The binder covers a patch where a helix meets strands and adjoining loops on a bacterial protein, the putative Se/S carrier protein-like domain-containing protein. All structures and binding effects here, however believable, are computed rather than measured.

Target sequence: MNQGVVLFHTTTSALRAEKILQKIGLTVKLIPTPRELSSDCGIALRFQLTDREAVEKGLTEAGVDAEIHIMNSAG

Starting minibinder, 73 residues: GITIEILESEDRLFFVFYDEDGFTLGLVEFESEDYTEATLYDADNNLTEDELAEIIEMARAEAPNLTVYFVRN

Structure prediction before any mutation:
């Protein structure tokens, strides 16, 4: 497993995050929030772990309130 | 044209709409367990009237009794 997931409080935040991260060239994908993760929002954003630092920086600079999680194949 | 991706989990349903280049145009988030009410989010706040009409038509083809509430910004 080499992917992570970003969790959000609102759908609008998820859409903003997708746009911001795509603009800086990262590969990201809107997905249903994984069942093993809890959030106020049912939509999440999947990213490649090699991009983790860029994801953290981009979201922080844009002021997006989000939680970053590492996906684990064991659940 | 506009394409749709349906994202579904146990009790959550979203329709994501993409332009020809693969960018997200909008997202329909279902608000009720019986999937009769949903909120449409304009991803870039620049949907044209034609795009909006097509998105709603495509959403209703998947969820025929749908009432859509539009959110901009």
């Amino acid at each position: 497993m080499n992917q992570g997931v970003v969790l959000f409080h609102t759908t609008t935040s998820a859409l903003r995050a997708e746009k911001i991260l795509q603009k800086i060239g990262l590969t990201v994908k809107l997905i249903p929030t994984p069942r093993e993760l809890s959030s106020d929002c049912g939509i999440a954003l999947r990213f490649q772990l090699t991009d983790r630092e860029a994801v953290e920086k981009g979201l922080t600079e844009a002021g997006v309130d989000a939680e970053i999680h590492i996906m684990n194949s064991a659940g | 044209g506009i394409t749709i991706e349906i994202l579904e989990s146990e009790d959550r349903l979203f329709f994501v709409f993409y332009d020809e280049d693969g960018f997200t145009l909008g997202l329909v988030e279902f608000e009720s367990e019986d999937y009769t009410e949903a909120t449409l989010y304009d991803a870039d706040n620049n949907l044209t009237e034609d795009e909006l009409a097509e998105i709603i038509e495509m959403a209703r083809a998947e969820a025929p009794n749908l009432t859509v509430y539009f959110v901009r910004n």

The binder lays a sheet across this patch. Its Leu7, Phe14 and Val16 cover the target's Leu30, Ile31, Pro32, Gly42 and Ile43, while its Leu27 and Tyr41 rest on Thr11 and Leu15 of the target helix. Around them, binder Glu5 and Tyr18 make polar contacts with target Lys29, and binder Thr24, Glu29 and Asp44 with target Glu18, Thr11 and Lys19, respectively.

Each variant is built on, and compared with, the working design, the best so far. Residues are the binder's unless assigned to the target.

## Variant 1: E8R+D44Q

E8R+D44Q ranks higher and becomes the working design. Loop residue 44 gives up its salt bridge to target Lys19 but still lies against it, and Arg8, in the first strand, only grazes target Pro32, as Glu8 did. The salt bridge appears dispensable, though the contacts do not explain the gain.

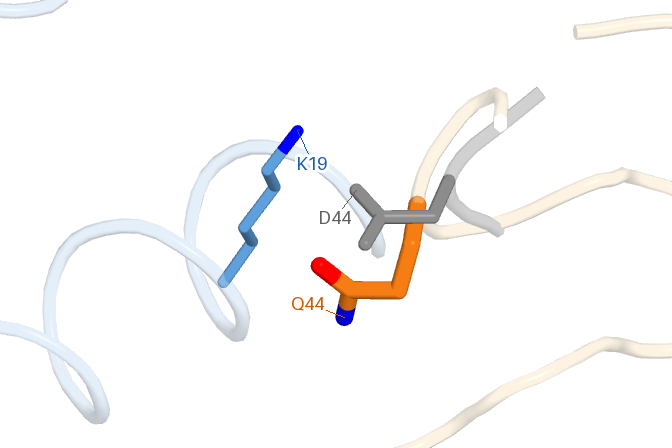
D44Q beside target Lys19, with the old side chain gray, the new one orange and the target residue blue. Throughout, dashed lines are the polar contacts of just the one model drawn; a bond that most other predictions lack is treated as absent in the text.

## Variant 2: F14L+R72Q

With F14L+R72Q, predicted affinity falls sharply. The binder shifts its pose: second-strand Phe14 covered target Gly42 and Ile43, whereas leucine merely brushes target Leu15 and Leu30. Loop residue 72 loses a faint contact with target Thr12. The aromatic ring may help seat the sheet, but neither edit is tested alone.

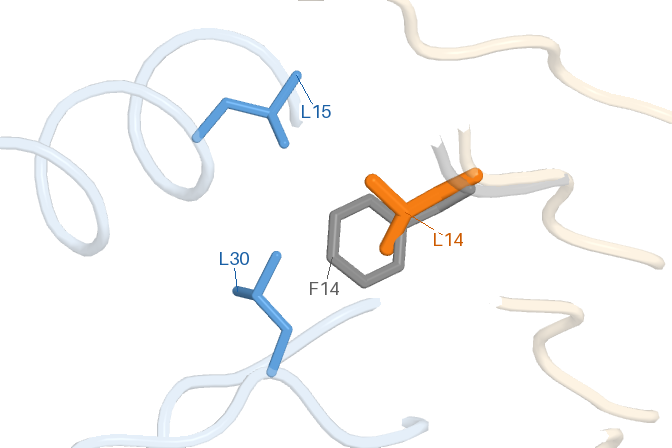
F14L near target Leu15 and Leu30, with the old binder overlaid on the new pose.

## Variant 3: F14Y+L27D

F14Y+L27D is predicted to be severely damaging, and no reliable binding arrangement emerges. Tyrosine adds a hydroxyl to the ring that covered target Gly42 and Ile43, while aspartate puts a charge where third-strand Leu27 met target Thr11 and Leu15. Burying either polar group is probably costly.

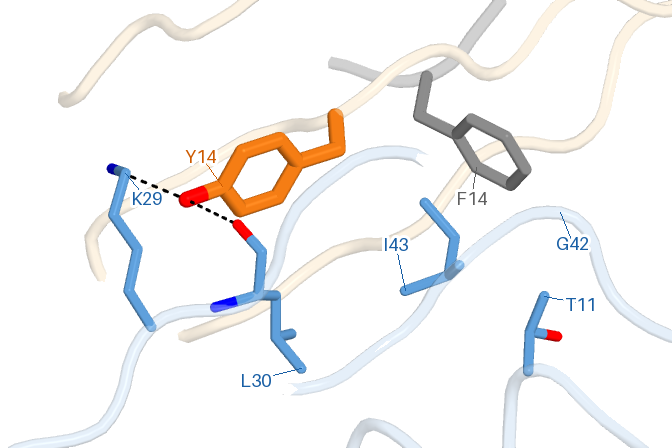
F14Y among target Thr11, Lys29, Leu30, Gly42 and Ile43.

## Variant 4: R8Q+F23K

R8Q+F23K ranks far lower. Loop residue Phe23 leaned on target Gln22; now the binder sits differently, with Lys23 just reaching target Arg35 and Gln8 making no lasting contact. Since Arg8 hardly touched the target, the missing ring seems the likelier cause.

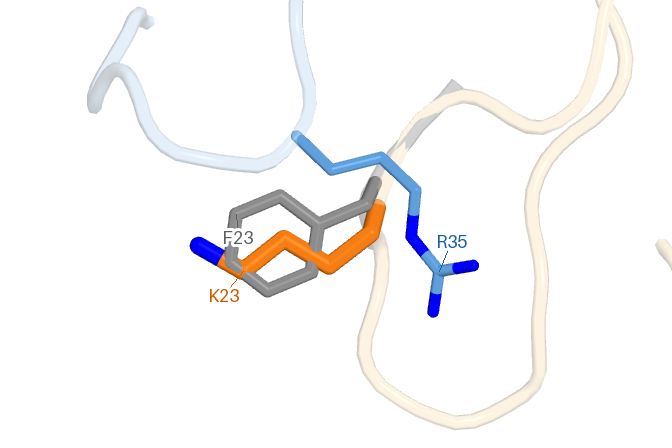
F23K near target Arg35, with the old binder overlaid on the new pose.

## Variant 5: G22N+F23K

The modelled interaction for G22N+F23K gets much weaker. Both loop positions leave target Gln22, and Lys23 again ends up skimming target Arg35 in an altered pose. Seeing this with a different partner edit strengthens the suspicion of F23K, although replacing a flexible glycine could also strain the loop.

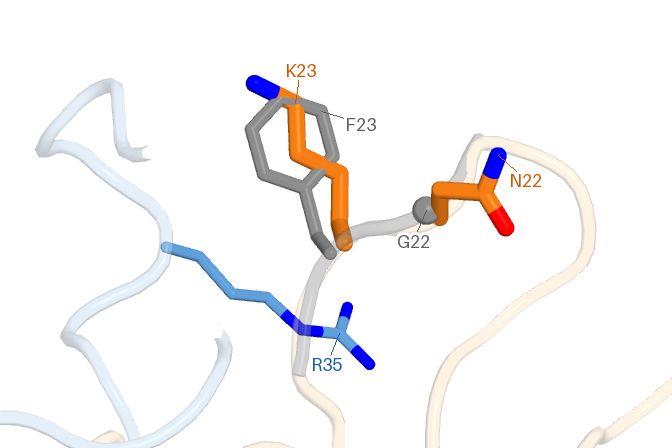
G22N+F23K with target Arg35, the old binder superposed on the new pose.

## Variant 6: T24R+A43Q

T24R+A43Q lowers predicted affinity steeply, leaving the binder's placement uncertain. Thr24 had hydrogen-bonded to target Glu18, and Ala43 had lightly touched target Leu15 and Lys19. Arginine might seem a natural partner for glutamate, but these loop positions may lack room for longer side chains against the helix.

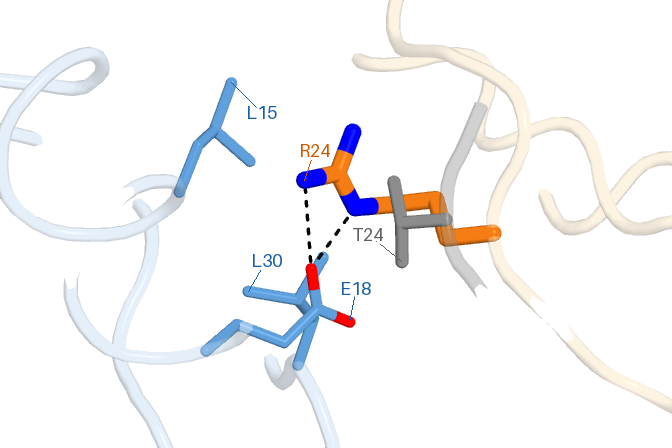
T24R with target Leu15, Glu18 and Leu30.

## Variant 7: L27N+E29Q

L27N+E29Q ranks far below the working design and yields no trustworthy pose. In the third strand, Leu27 had covered target Thr11 and Leu15, with Glu29 hydrogen-bonded to that threonine. Glutamine can still form hydrogen bonds, so a polar residue at 27, even uncharged, is the more plausible problem.

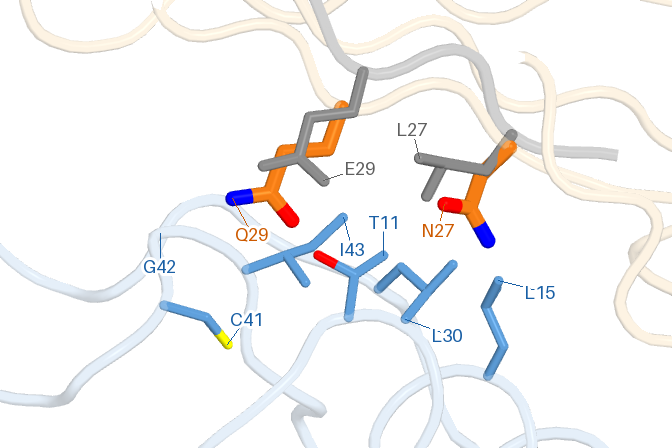
L27N+E29Q placed on the earlier pose, near target Thr11, Leu15 and Ile43.

## Variant 8: S9P+T24D

S9P+T24D is predicted to be very damaging, with no dependable docking. Proline restricts the loop where Ser9 rested on target Pro32, and aspartate brings a negative charge to the position that bonded to target Glu18. Backbone strain or charge repulsion could be responsible.

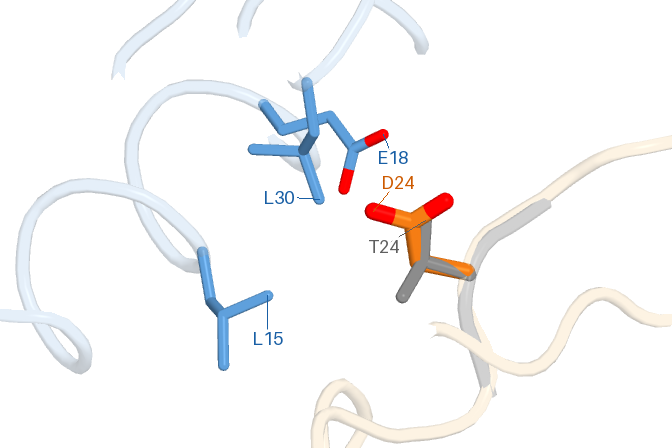
T24D placed on the earlier pose, beside target Leu15, Glu18 and Leu30.

## Variant 9: S9Y+V16W

Under S9Y+V16W, predicted affinity drops a long way, and the binder cannot be placed with confidence. Large aromatics replace the compact side chains that met target Pro32 and Leu30, respectively. Their bulk may hold the sheet off the target.

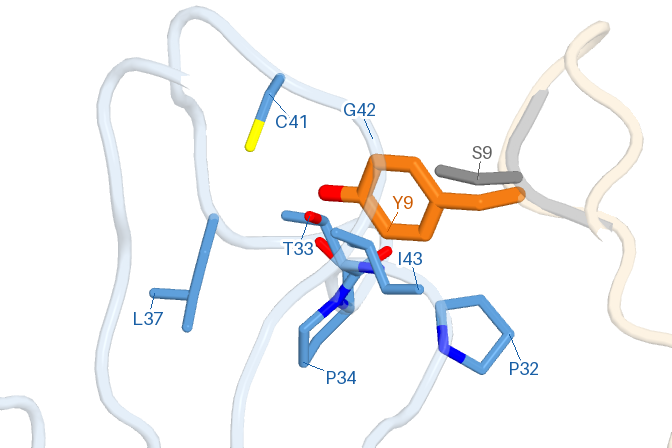
S9Y placed on the earlier pose, near target Pro32, Thr33, Gly42 and Ile43.

## Variant 10: E5P+L27I

E5P+L27I makes the modelled interaction far weaker. Ile27 still covers target Thr11 and Leu15, but Pro5 forfeits the salt bridge to target Lys29. Leu7 comes away from target Leu30 and Ile31, and Val16 from target Leu30; new hydrogen bonds from Tyr18 and Thr24 do not compensate. Proline, lacking a backbone NH, may distort the first strand.

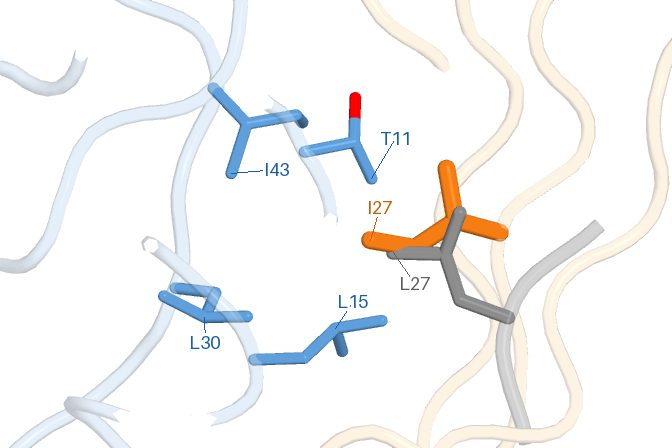
L27I among target Thr11, Leu15, Leu30 and Ile43.

## Variant 11: R8K+S9L

R8K+S9L ranks much lower and gives no convincing complex. Both positions lay by target Pro32, Ser9 more snugly. Lysine preserves the charge at 8, so crowding by leucine in the loop is the simpler inference.

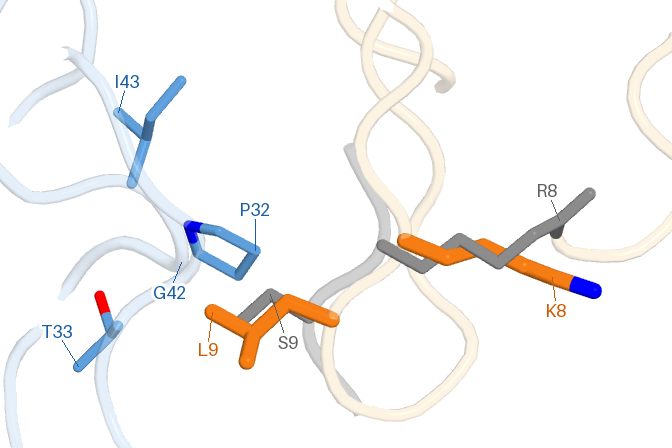
R8K+S9L placed on the earlier pose, near target Pro32, Thr33, Gly42 and Ile43.

## Variant 12: Y41D+N73K

Y41D+N73K brings a large fall in predicted affinity. In the fourth strand, Asp41 keeps contact with target Leu15 but trades target Thr11 for packing and a hydrogen bond with target Thr12, which terminal residue 73 no longer brushes. Asn45 bonds to target Lys19 as Gln44 leaves it. The new polar contacts may be poor substitutes for a broad ring on the helix.

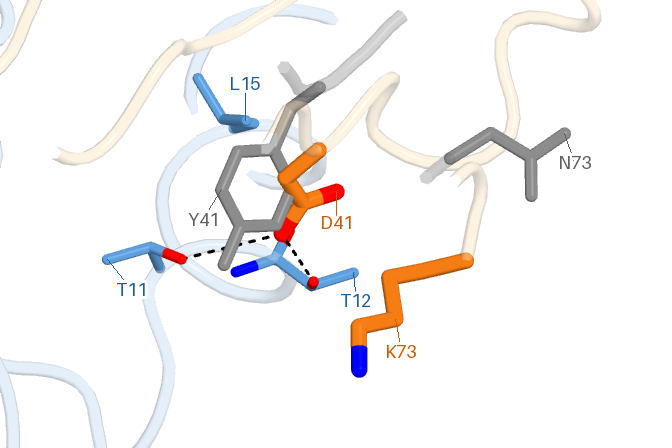
Y41D+N73K with target Thr11, Thr12 and Leu15.

## Variant 13: S9N+V16T

S9N+V16T ranks lower, though less drastically than the earlier losses. Asn9 stays on target Pro32 and adds a hydrogen bond to the backbone of target Thr33. However, second-strand Thr16 scarcely reaches target Leu30, and Leu7 loses target Ile31. A more polar, looser core may outweigh the added bond.

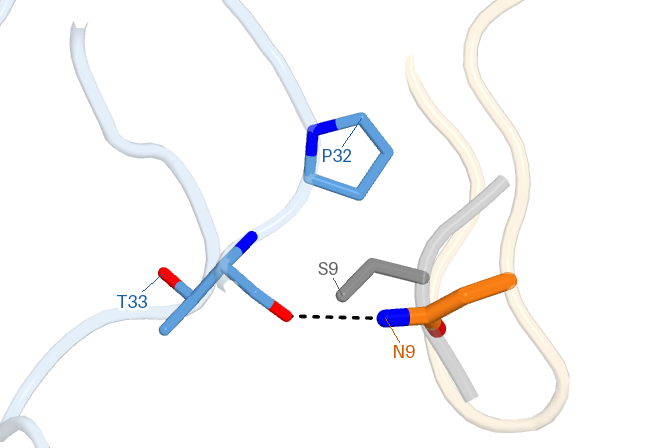
S9N with target Pro32 and Thr33, the old binder superposed on the new pose.

## Variant 14: L7F+F14V

L7F+F14V is predicted to be strongly damaging. Phe7 retains the first-strand leucine's contacts and also reaches target Ile43, but Val14 no longer covers target Gly42, and Val16 leaves target Leu30. A ring at 7 apparently cannot stand in for one at 14.

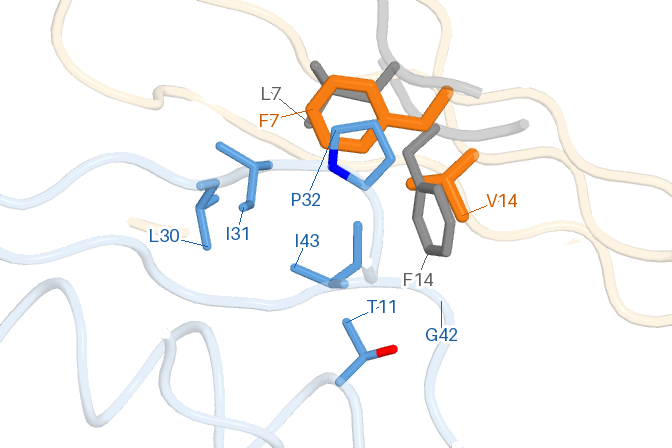
L7F+F14V against target Leu30, Ile31, Pro32, Gly42 and Ile43.

## Variant 15: L7F+A43W

With L7F+A43W, the modelled interaction weakens greatly and the pose is unresolved. Leu7 had fitted along target Leu30 to Pro32, and Ala43 had just reached the target helix. Enlarging either could prevent the surfaces from closing together.

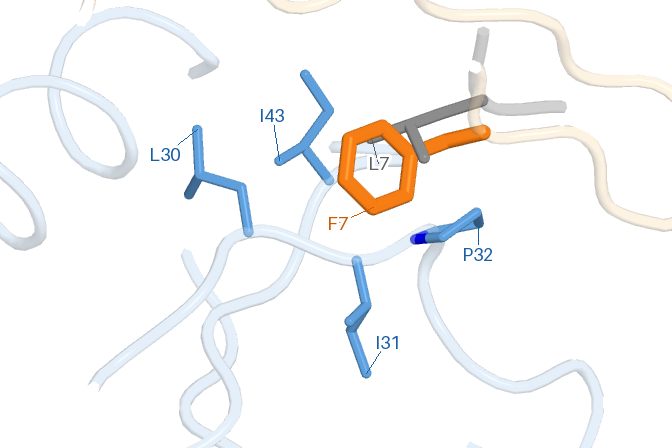
L7F with target Leu30, Ile31, Pro32 and Ile43.

## Variant 16: L13V+T39L

L13V+T39L is predicted to be advantageous, and both edits join the working design. These positions, in the second and fourth strands, make no persistent target contact before or after, and Val16 even loses its packing on target Leu30. The contacts do not explain the improvement; an effect on the binder's own fold is possible.

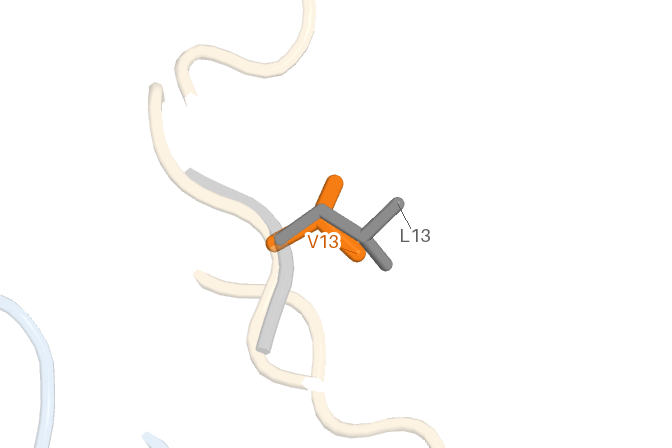
L13V, with no target residue close enough to draw.

## Variant 17: F23K+Q44M

F23K+Q44M ranks far lower, with no credible placement on the target. The edits replace two loop residues that rested on the target helix, Phe23 on its Gln22 and Gln44 on its Lys19. F23K is again the recurring suspect, though methionine may contribute.

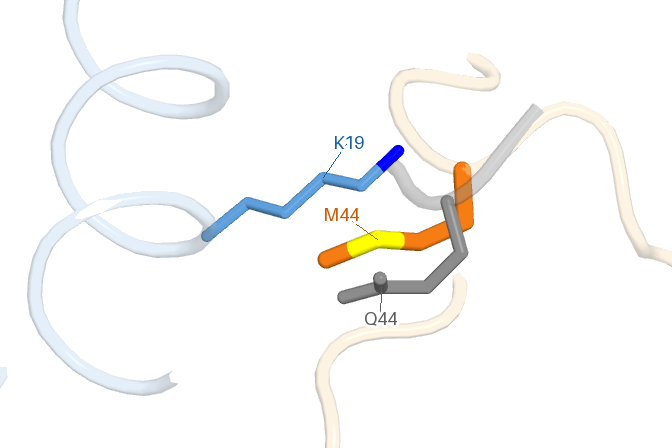
Q44M placed on the earlier pose, beside target Lys19.

## Variant 18: A43P+V71I

After A43P+V71I, predicted affinity falls heavily and the binding mode is uncertain. Ala43 sits against target Leu15 in the working design, whereas loop residue Val71 only skims target Thr12. Proline may bend the loop at 43 out of position, although the edits cannot be separated.

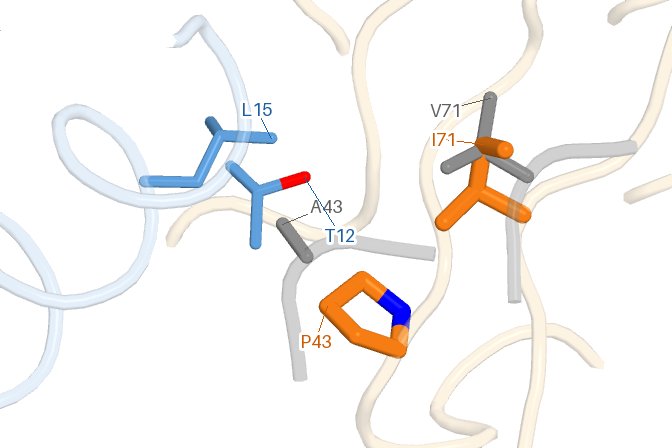
A43P+V71I placed on the earlier pose, near target Thr12 and Leu15.

## The resulting design

The best design overall is variant 16, which carries E8R+L13V+T39L+D44Q. It ranks far higher than the start, and its interface is confidently predicted.

Final sequence: GITIEILRSEDRVFFVFYDEDGFTLGLVEFESEDYTEALLYDAQNNLTEDELAEIIEMARAEAPNLTVYFVRN

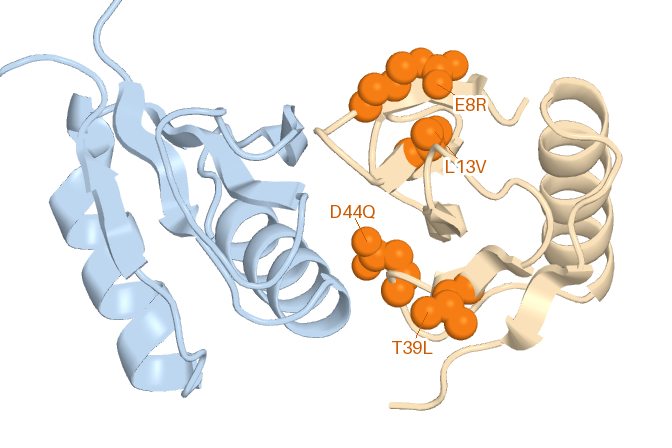
The final complex, with the target pale blue, the binder pale orange and side chains that differ from the start as orange spheres.

## What this target wants

The predictions favor a closely fitted, largely nonpolar center: leucine at 7 along target Leu30 to Pro32, phenylalanine at 14 over target Gly42 and Ile43, and an aliphatic Leu27 with an aromatic Tyr41 on target Thr11 and Leu15.

At the rim, they favor the ring of Phe23 on target Gln22, an acidic Glu5 and hydrogen-bonding Tyr18 at target Lys29, Thr24 at target Glu18, and Glu29 at target Thr11. Small side chains suit loop positions 9 and 43, which finally rest on target Gly42 and Leu15, and neutral Gln44 suffices beside target Lys19.

Because the edits come in pairs, these preferences remain inferences. The predictions favor preserving the center while varying peripheral and noncontacting positions. They argue against polar residues at 27, trading away the rings at 14, 23 or 41, charge at 24, extra bulk at 7, 9, 16 or 43, and proline at 5, 9 or 43.